The binder covers a mostly helical surface of archaeal SRP19, a protein of the signal recognition particle. Two helices and the neighbouring strands form the site, mixing charged side chains with hydrophobic patches. The binder is a nanobody, numbered sequentially along its chain, as is the target.

Target sequence: MSEDRAIVIYPEYFDFNLNRSQGRKVPVNISVKKPNVEEIFGILKNLGSSVKKSQKSHSSNWHSELGSINLFYEGTKVSLLHKIGKELKIIRKTD

Starting nanobody: QVQLQESGGGLVQAGGSLRLSCAASGTSVGYRQMGWYRQAPGKEREFVATINYRRITNYADSVKGRFTISRDNAKNTVYLQMNSLKPEDTAVYYCAVDSLYSDDPDYWGQGTQVTVSS

Computed backbone of the complex, before any changes:
């Protein structure tokens, strides 16, 4: 069996208003204002990744109450995050 | 808290048409994969159609070519246009937000009855 990578995704990774040291993990040009876990769920469903939802709502940051997303992915975390960021821009442009 | 409210069900003759609506609140219909499911009496709930954030659609084989799923982001509403209805389409139709990793959707509407008479 191949080893899938265990990955945790937080909405803050895509937050246009954070710098890298504050938690952003993708370039600003594929970041959005107030990223939402619901958008990320929709994107991951479309990518066909095997994913386990996390209920981590108790961080020191109340706006992250929506939790994080736990999943297994056969590629790298960086490649997945960049795919998600690009799709977030698509969601925001179509509306 | 996501809420889904279906409407547009009713009694229709075989060969007729109906359009179902699903008004959503608490999320945008453009964010998640939205779906229609149906359940006939004594049967398991079954998949009918889905639409995702890119407007990519999927249909159950039994409804392909007859049913069309769509959405209107401004009205935050998902639709199911049902044409060439058959008695076997009789069921309660549910709007849903699909789950990421489960066969069961994360949120369901209350359902709307569709009855197709011969």

All structures and binding effects described here are computed predictions, not measurements. Every mutation is in the binder, and each mutant is compared with the parent sequence, meaning the best design up to that point.

## Mutant 1

Y31 in CDR1 rests against target E38, E39 and I91. Is Y31->W expected to increase the binder's affinity for the target?

Prediction: No; essentially no change is expected, and the parent stays. Tryptophan keeps target E38 and E39 and reaches N36 but loses I91, so the larger ring seems to trade one contact for another.

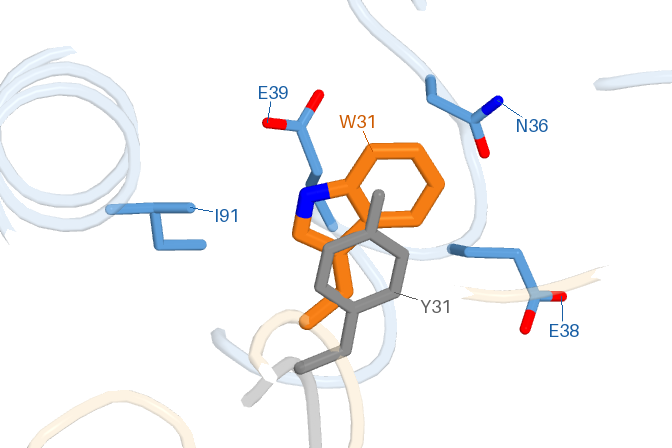
Y31->W with target N36, E38, E39 and I91, showing the old side chain in gray, the new one in orange and target residues in blue. The close-ups each come from a single predicted structure, whose polar contacts are dashed; the discussion ignores those that don't recur across predictions.

## Mutant 2

Y53 in CDR2 lies against target G42, I43, N46, E87 and I91, hydrogen bonding to N46 and E87. What happens to binding with Y53->L?

Prediction: It likely falls sharply, and the mutant cannot be placed reliably on the target. Leucine is hydrophobic but lacks the flat ring and hydroxyl that probably suit this partly polar site.

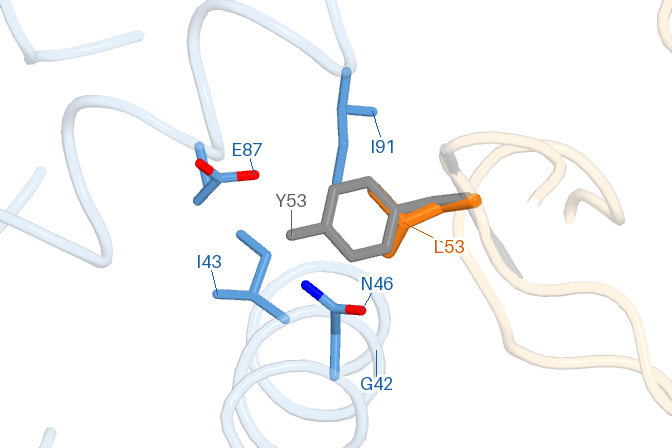
Y53->L overlaid on the parent's pose, with target G42, I43, N46, E87 and I91.

## Mutant 3

R32 in CDR1 touches target F41 and forms a salt bridge with E38. R54 in CDR2 pairs with target E87 and touches I90. Y101 in CDR3 lies along target V51, K52 and K53, hydrogen bonding to the K53 backbone. Judge R32->K, R54->T and Y101->N together: does binding drop?

Prediction: Yes, a steep drop is expected, with no dependable binding geometry. Threonine removes a charge, asparagine removes a ring and lysine shortens a salt-bridging side chain. Any of these could be responsible.

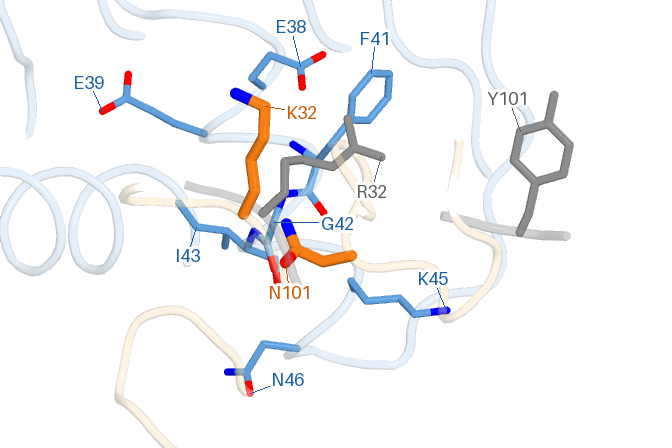
Y101->N and R32->K overlaid on the parent's pose, near target E38, F41 and K45.

## Mutant 4

D98 in CDR3 only grazes target K45. Is D98->G expected to increase affinity?

Prediction: No; a decrease is expected, and the docking becomes uncertain. So faint a contact hardly explains this. Glycine may loosen the loop, or the negative charge near target K45 may be useful.

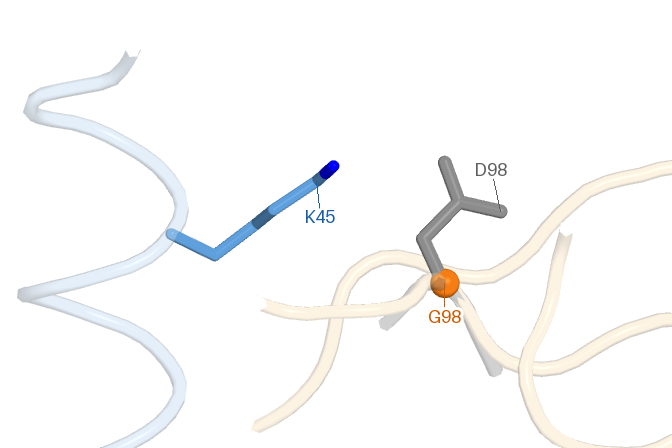
D98->G with target K45.

## Mutant 5

Y53 sits between the target's helices, hydrogen bonded to N46 and E87. What happens to binding with Y53->I?

Prediction: It likely goes far down, leaving no trustworthy pose. Isoleucine fares like leucine, which suggests that hydrophobic bulk cannot replace tyrosine's shape and hydrogen bonding.

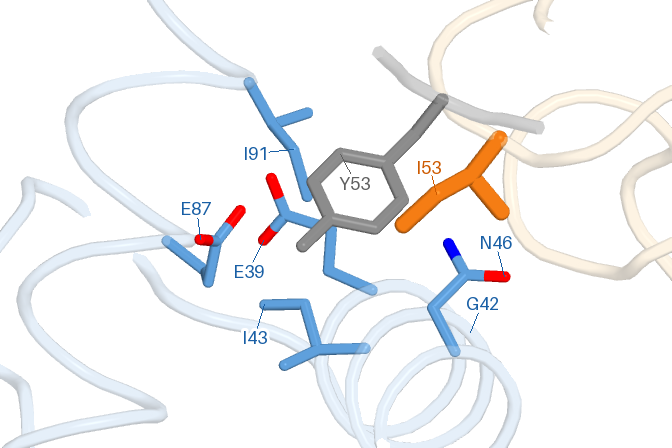
Y53->I with target G42, I43, N46, E87 and I91.

## Mutant 6

R32 contacts target E38 and F41, N52 in CDR2 hydrogen bonds to target N46, and S99 in CDR3 makes a backbone hydrogen bond with target K45. Judge R32->K, N52->H and S99->Y together: does binding drop?

Prediction: Yes, it is predicted to drop heavily, with no convincing complex. Rings at 52 and 99 may crowd the interface. R32->K also appears in mutant 3, but neither mutant isolates it.

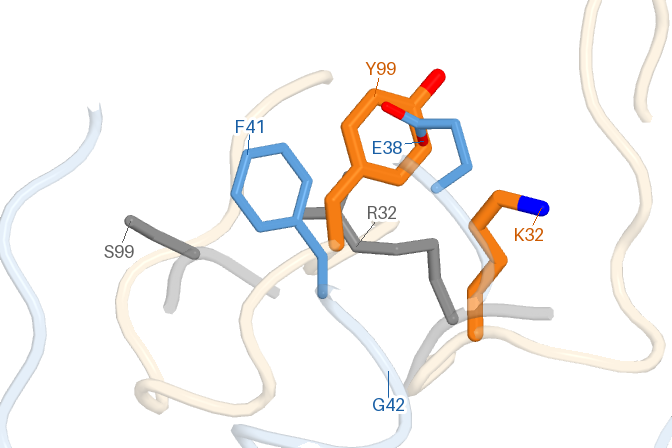
R32->K and S99->Y overlaid on the parent's pose, with target E38, F41 and G42.

## Mutant 7

L100 in CDR3 nestles against target F41, L44 and K45. Is L100->P expected to increase affinity?

Prediction: Yes, an increase is expected, and this mutant becomes the parent. Proline keeps the same partners. Binder Y101 gains target F41 and loses V51, while framework N73 loses its hydrogen bond to target D95. Proline may help by stiffening the loop while still covering the hydrophobic patch.

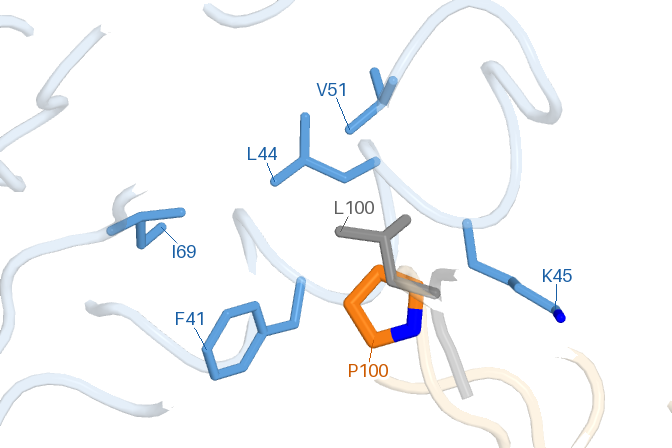
L100->P with target F41, L44, K45, V51 and I69.

## Mutant 8

T27 in CDR1 hydrogen bonds to target E38, and N52 to target N46. Y101 now touches target F41, K53 and W62. What happens to binding with T27->Y, N52->R and Y101->N?

Prediction: It likely plunges, and the binder's position is unresolved. Two small hydrogen-bonding residues become bulky and an aromatic ring disappears, so no single cause can be assigned.

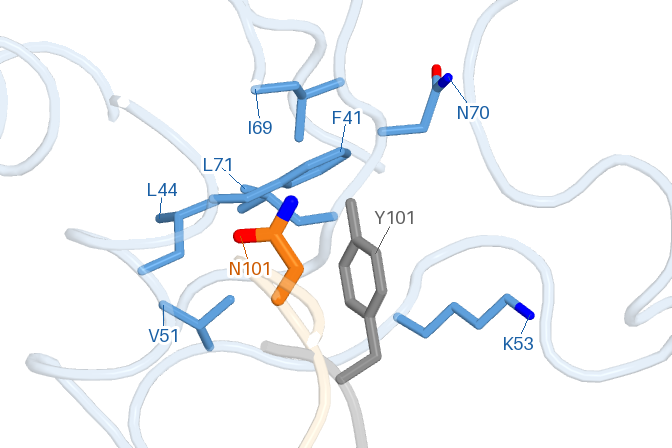
Y101->N overlaid on the parent's pose, with target F41, L44, V51, K53, I69 and L71.

## Mutant 9

S28 in CDR1 has no lasting target contact. Y31 touches target E38, E39 and I91, and Y101 touches target F41, K53 and W62. Judge S28->T, Y31->W and Y101->F together: does binding drop?

Prediction: No, it is expected to climb, and all three mutations enter the parent. T28 still has no steady partner, and W31 adds target N36 while keeping the tyrosine's contacts. F101 leaves target W62 and lies against F41, V51, K52, K53, I69 and L71. Losing the hydroxyl may let the ring settle into this largely hydrophobic patch. Y31->W alone was neutral earlier, making Y101->F a plausible contributor, though it is not isolated.

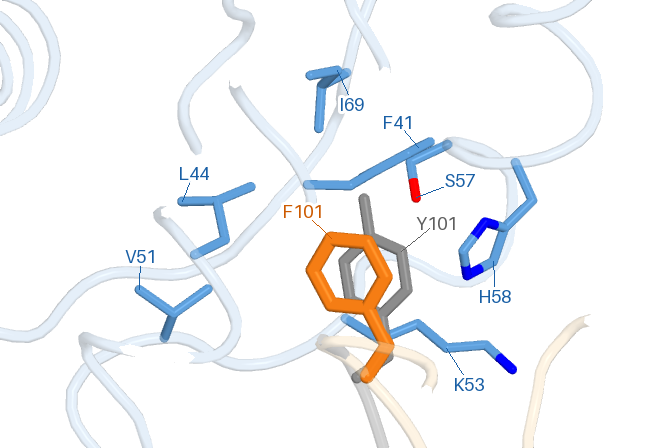
Y101->F with target F41, L44, V51, K53 and I69.

## Mutant 10

I56 in CDR2 and D104 in CDR3 have no regular target partners, and S102 in CDR3 just brushes target K45. Are I56->N, S102->P and D104->R together expected to increase affinity?

Prediction: No; a large decrease is expected, with no credible placement. The old contacts do not explain it. Proline could distort CDR3, or the charge reversal could disturb it.

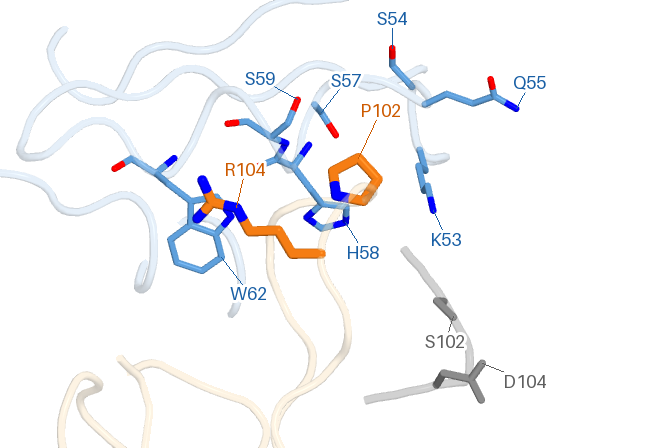
S102->P and D104->R overlaid on the parent's pose, near target K53, S57, H58 and W62.

## Mutant 11

R55 in CDR2 forms a salt bridge with target D95. D98 lightly touches target K45, to which S99 makes a backbone hydrogen bond. What happens to binding with R55->K, D98->Y and S99->D?

Prediction: It likely drops a long way, and no firm pose emerges. Lysine keeps the charge at 55, while the other mutations alter size and charge just before binder P100 and F101. Their separate effects are unknown.

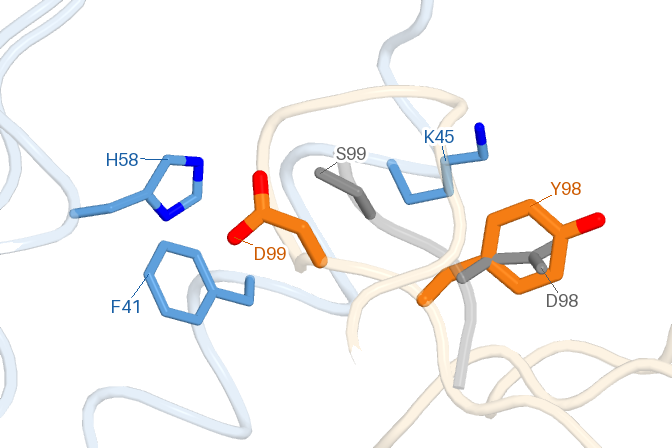
S99->D and D98->Y overlaid on the parent's pose, with target F41, K45 and H58.

## Mutant 12

R32 and R55 pair with target E38 and D95 respectively, and F101 covers the patch around target F41, V51 and I69. Judge R32->L, R55->Y and F101->Y together: does binding drop?

Prediction: Yes, it is predicted to drop severely, and the arrangement of the complex is doubtful. Tyrosine at 101 is compatible with a defined pose in earlier parents, so the loss of both positive charges is the stronger suspect.

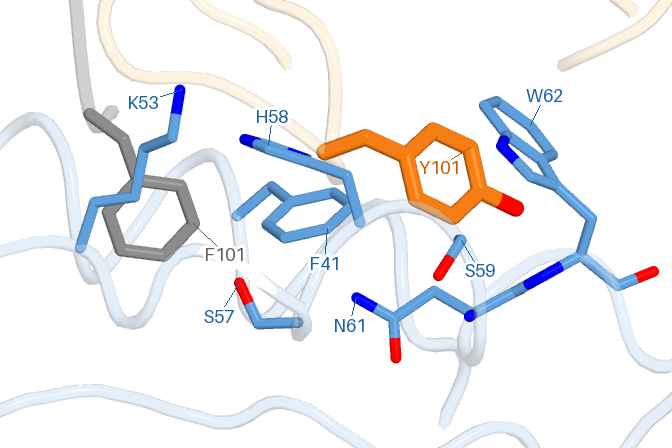
F101->Y overlaid on the parent's pose, with target F41, K53, H58 and W62.

## Mutant 13

W31 touches target N36, E38, E39 and I91, R32 contacts target E38 and F41, and P100 meets target F41, L44 and K45. Are W31->Y, R32->Y and P100->A together expected to increase affinity?

Prediction: No; a major decrease is expected, without a reliable fit. Tyrosine at 31 is tolerated in earlier parents, which points toward the lost salt bridge at 32, the lost proline, or both.

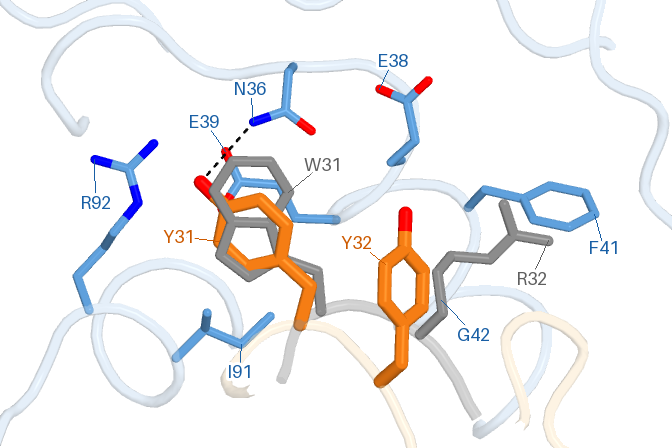
W31->Y and R32->Y with target N36, E38, E39, F41 and I91.

## Mutant 14

R55 pairs with D95, the target's last residue. What happens to binding with R55->F?

Prediction: It likely falls steeply, and the binder finds no well-supported position. Phenylalanine cannot form the salt bridge, so this single mutation suggests that arginine's charge or polar reach matters here.

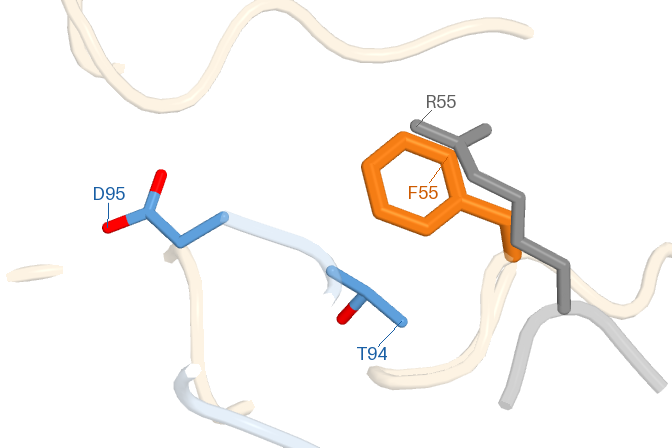
R55->F with target T94 and D95.

## Mutant 15

D104 makes no persistent contact with the target. Judge D104->R: does binding drop?

Prediction: No, it is expected to hold about steady, and the parent is kept. Arginine finds no steady partner either, which probably explains why the charge reversal is tolerated.

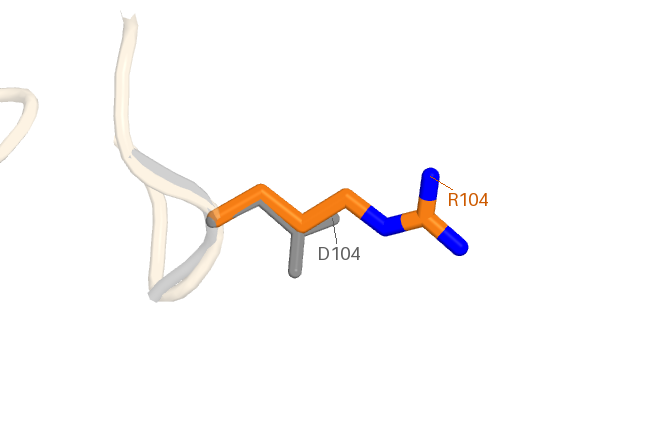
D104->R, with no target residue near enough to draw.

## Mutant 16

I56 has no consistent target contact. Is I56->N expected to increase affinity?

Prediction: No; little change is expected, so the parent stands. Asparagine only skims target N46. With both I56->N and D104->R neutral alone, the decline in mutant 10 probably comes from S102->P or from the combination.

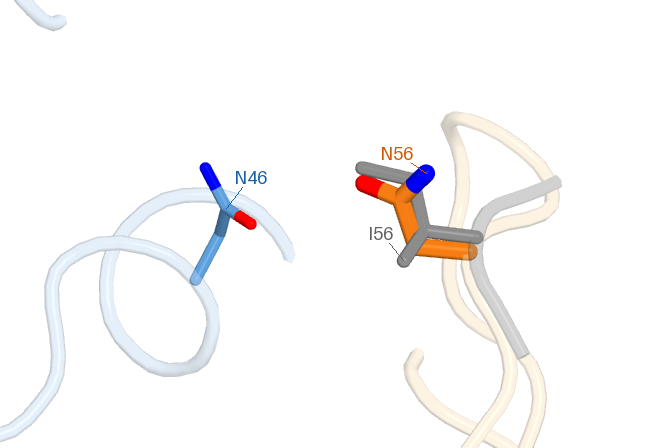
I56->N with target N46.

## Mutant 17

W31 lies against target N36, E38, E39 and I91, and R32 engages target E38 and F41. Y107 in CDR3 has no stable target partner. What happens to binding with W31->F, R32->M and Y107->W?

Prediction: It likely decreases greatly, with no clear docking. Methionine is long but uncharged and cannot form the salt bridge to target E38. Every mutant replacing R32 fares badly, although each carries other mutations too.

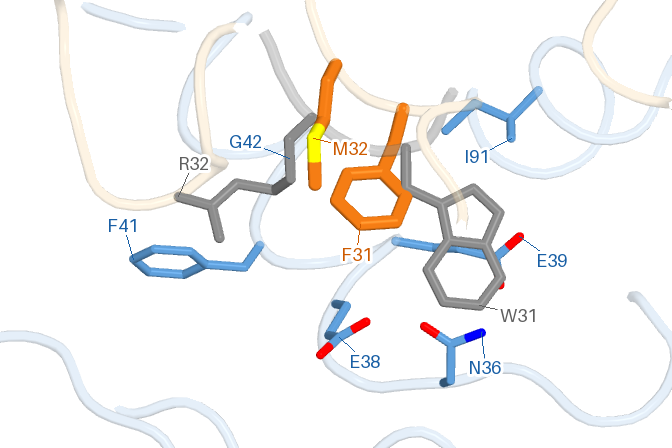
W31->F and R32->M with target N36, E38, E39, F41 and I91.

## Mutant 18

D98 makes glancing contact with target K45. Judge D98->E: does binding drop?

Prediction: No, it is expected to stay about level, and the parent is retained. Glutamate keeps the same light contact. Set beside the glycine result, this suggests that the position benefits from an acidic side chain or from a less flexible backbone.

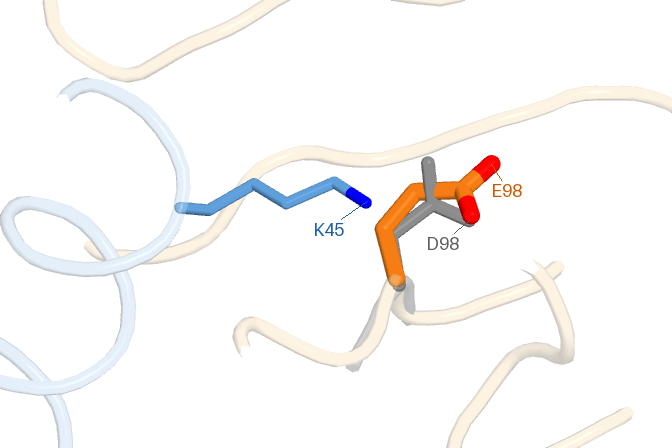
D98->E with target K45.

## What the target wants

The best design is mutant 9, carrying S28->T, Y31->W, L100->P and Y101->F. It is predicted to bind far better than the starting nanobody, and its modelled interface is moderately confident.

Final sequence: QVQLQESGGGLVQAGGSLRLSCAASGTTVGWRQMGWYRQAPGKEREFVATINYRRITNYADSVKGRFTISRDNAKNTVYLQMNSLKPEDTAVYYCAVDSPFSDDPDYWGQGTQVTVSS

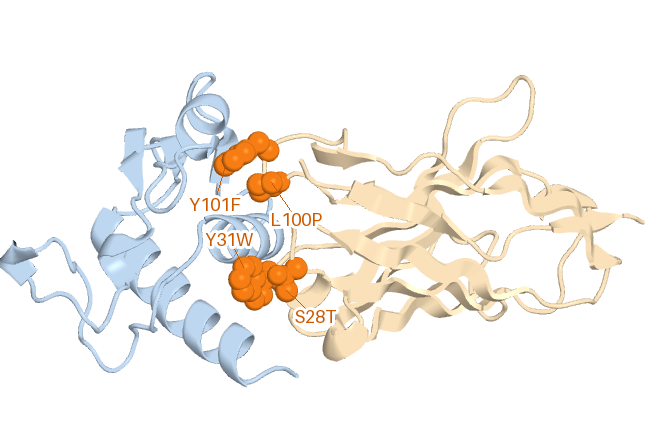
The final complex, with the target in pale blue, the binder in pale orange and side chains that differ from the start as orange spheres.

The predictions favor a CDR3 that covers the target's hydrophobic patch, with proline at 100 against F41 and L44, and phenylalanine at 101 against F41, V51, I69 and L71. Between the helices they favor tyrosine at binder position 53, hydrogen bonded to target N46 and E87.

They also favor keeping binder arginines 32, 54 and 55 opposite target E38, E87 and D95, though only 55 is tested alone. The small polar binder residues T27, N52 and S99 retain hydrogen bonds to target E38, N46 and K45. Binder position 31 accepts tyrosine or tryptophan, 98 accepts either acid, and 56 and 104 tolerate the single changes tried.

The predictions argue against aliphatic residues at 53, phenylalanine at 55 and glycine at 98. On weaker evidence from combined mutations, they also discourage replacing R32, enlarging 52 or 99, and placing asparagine at 101 or proline at 102.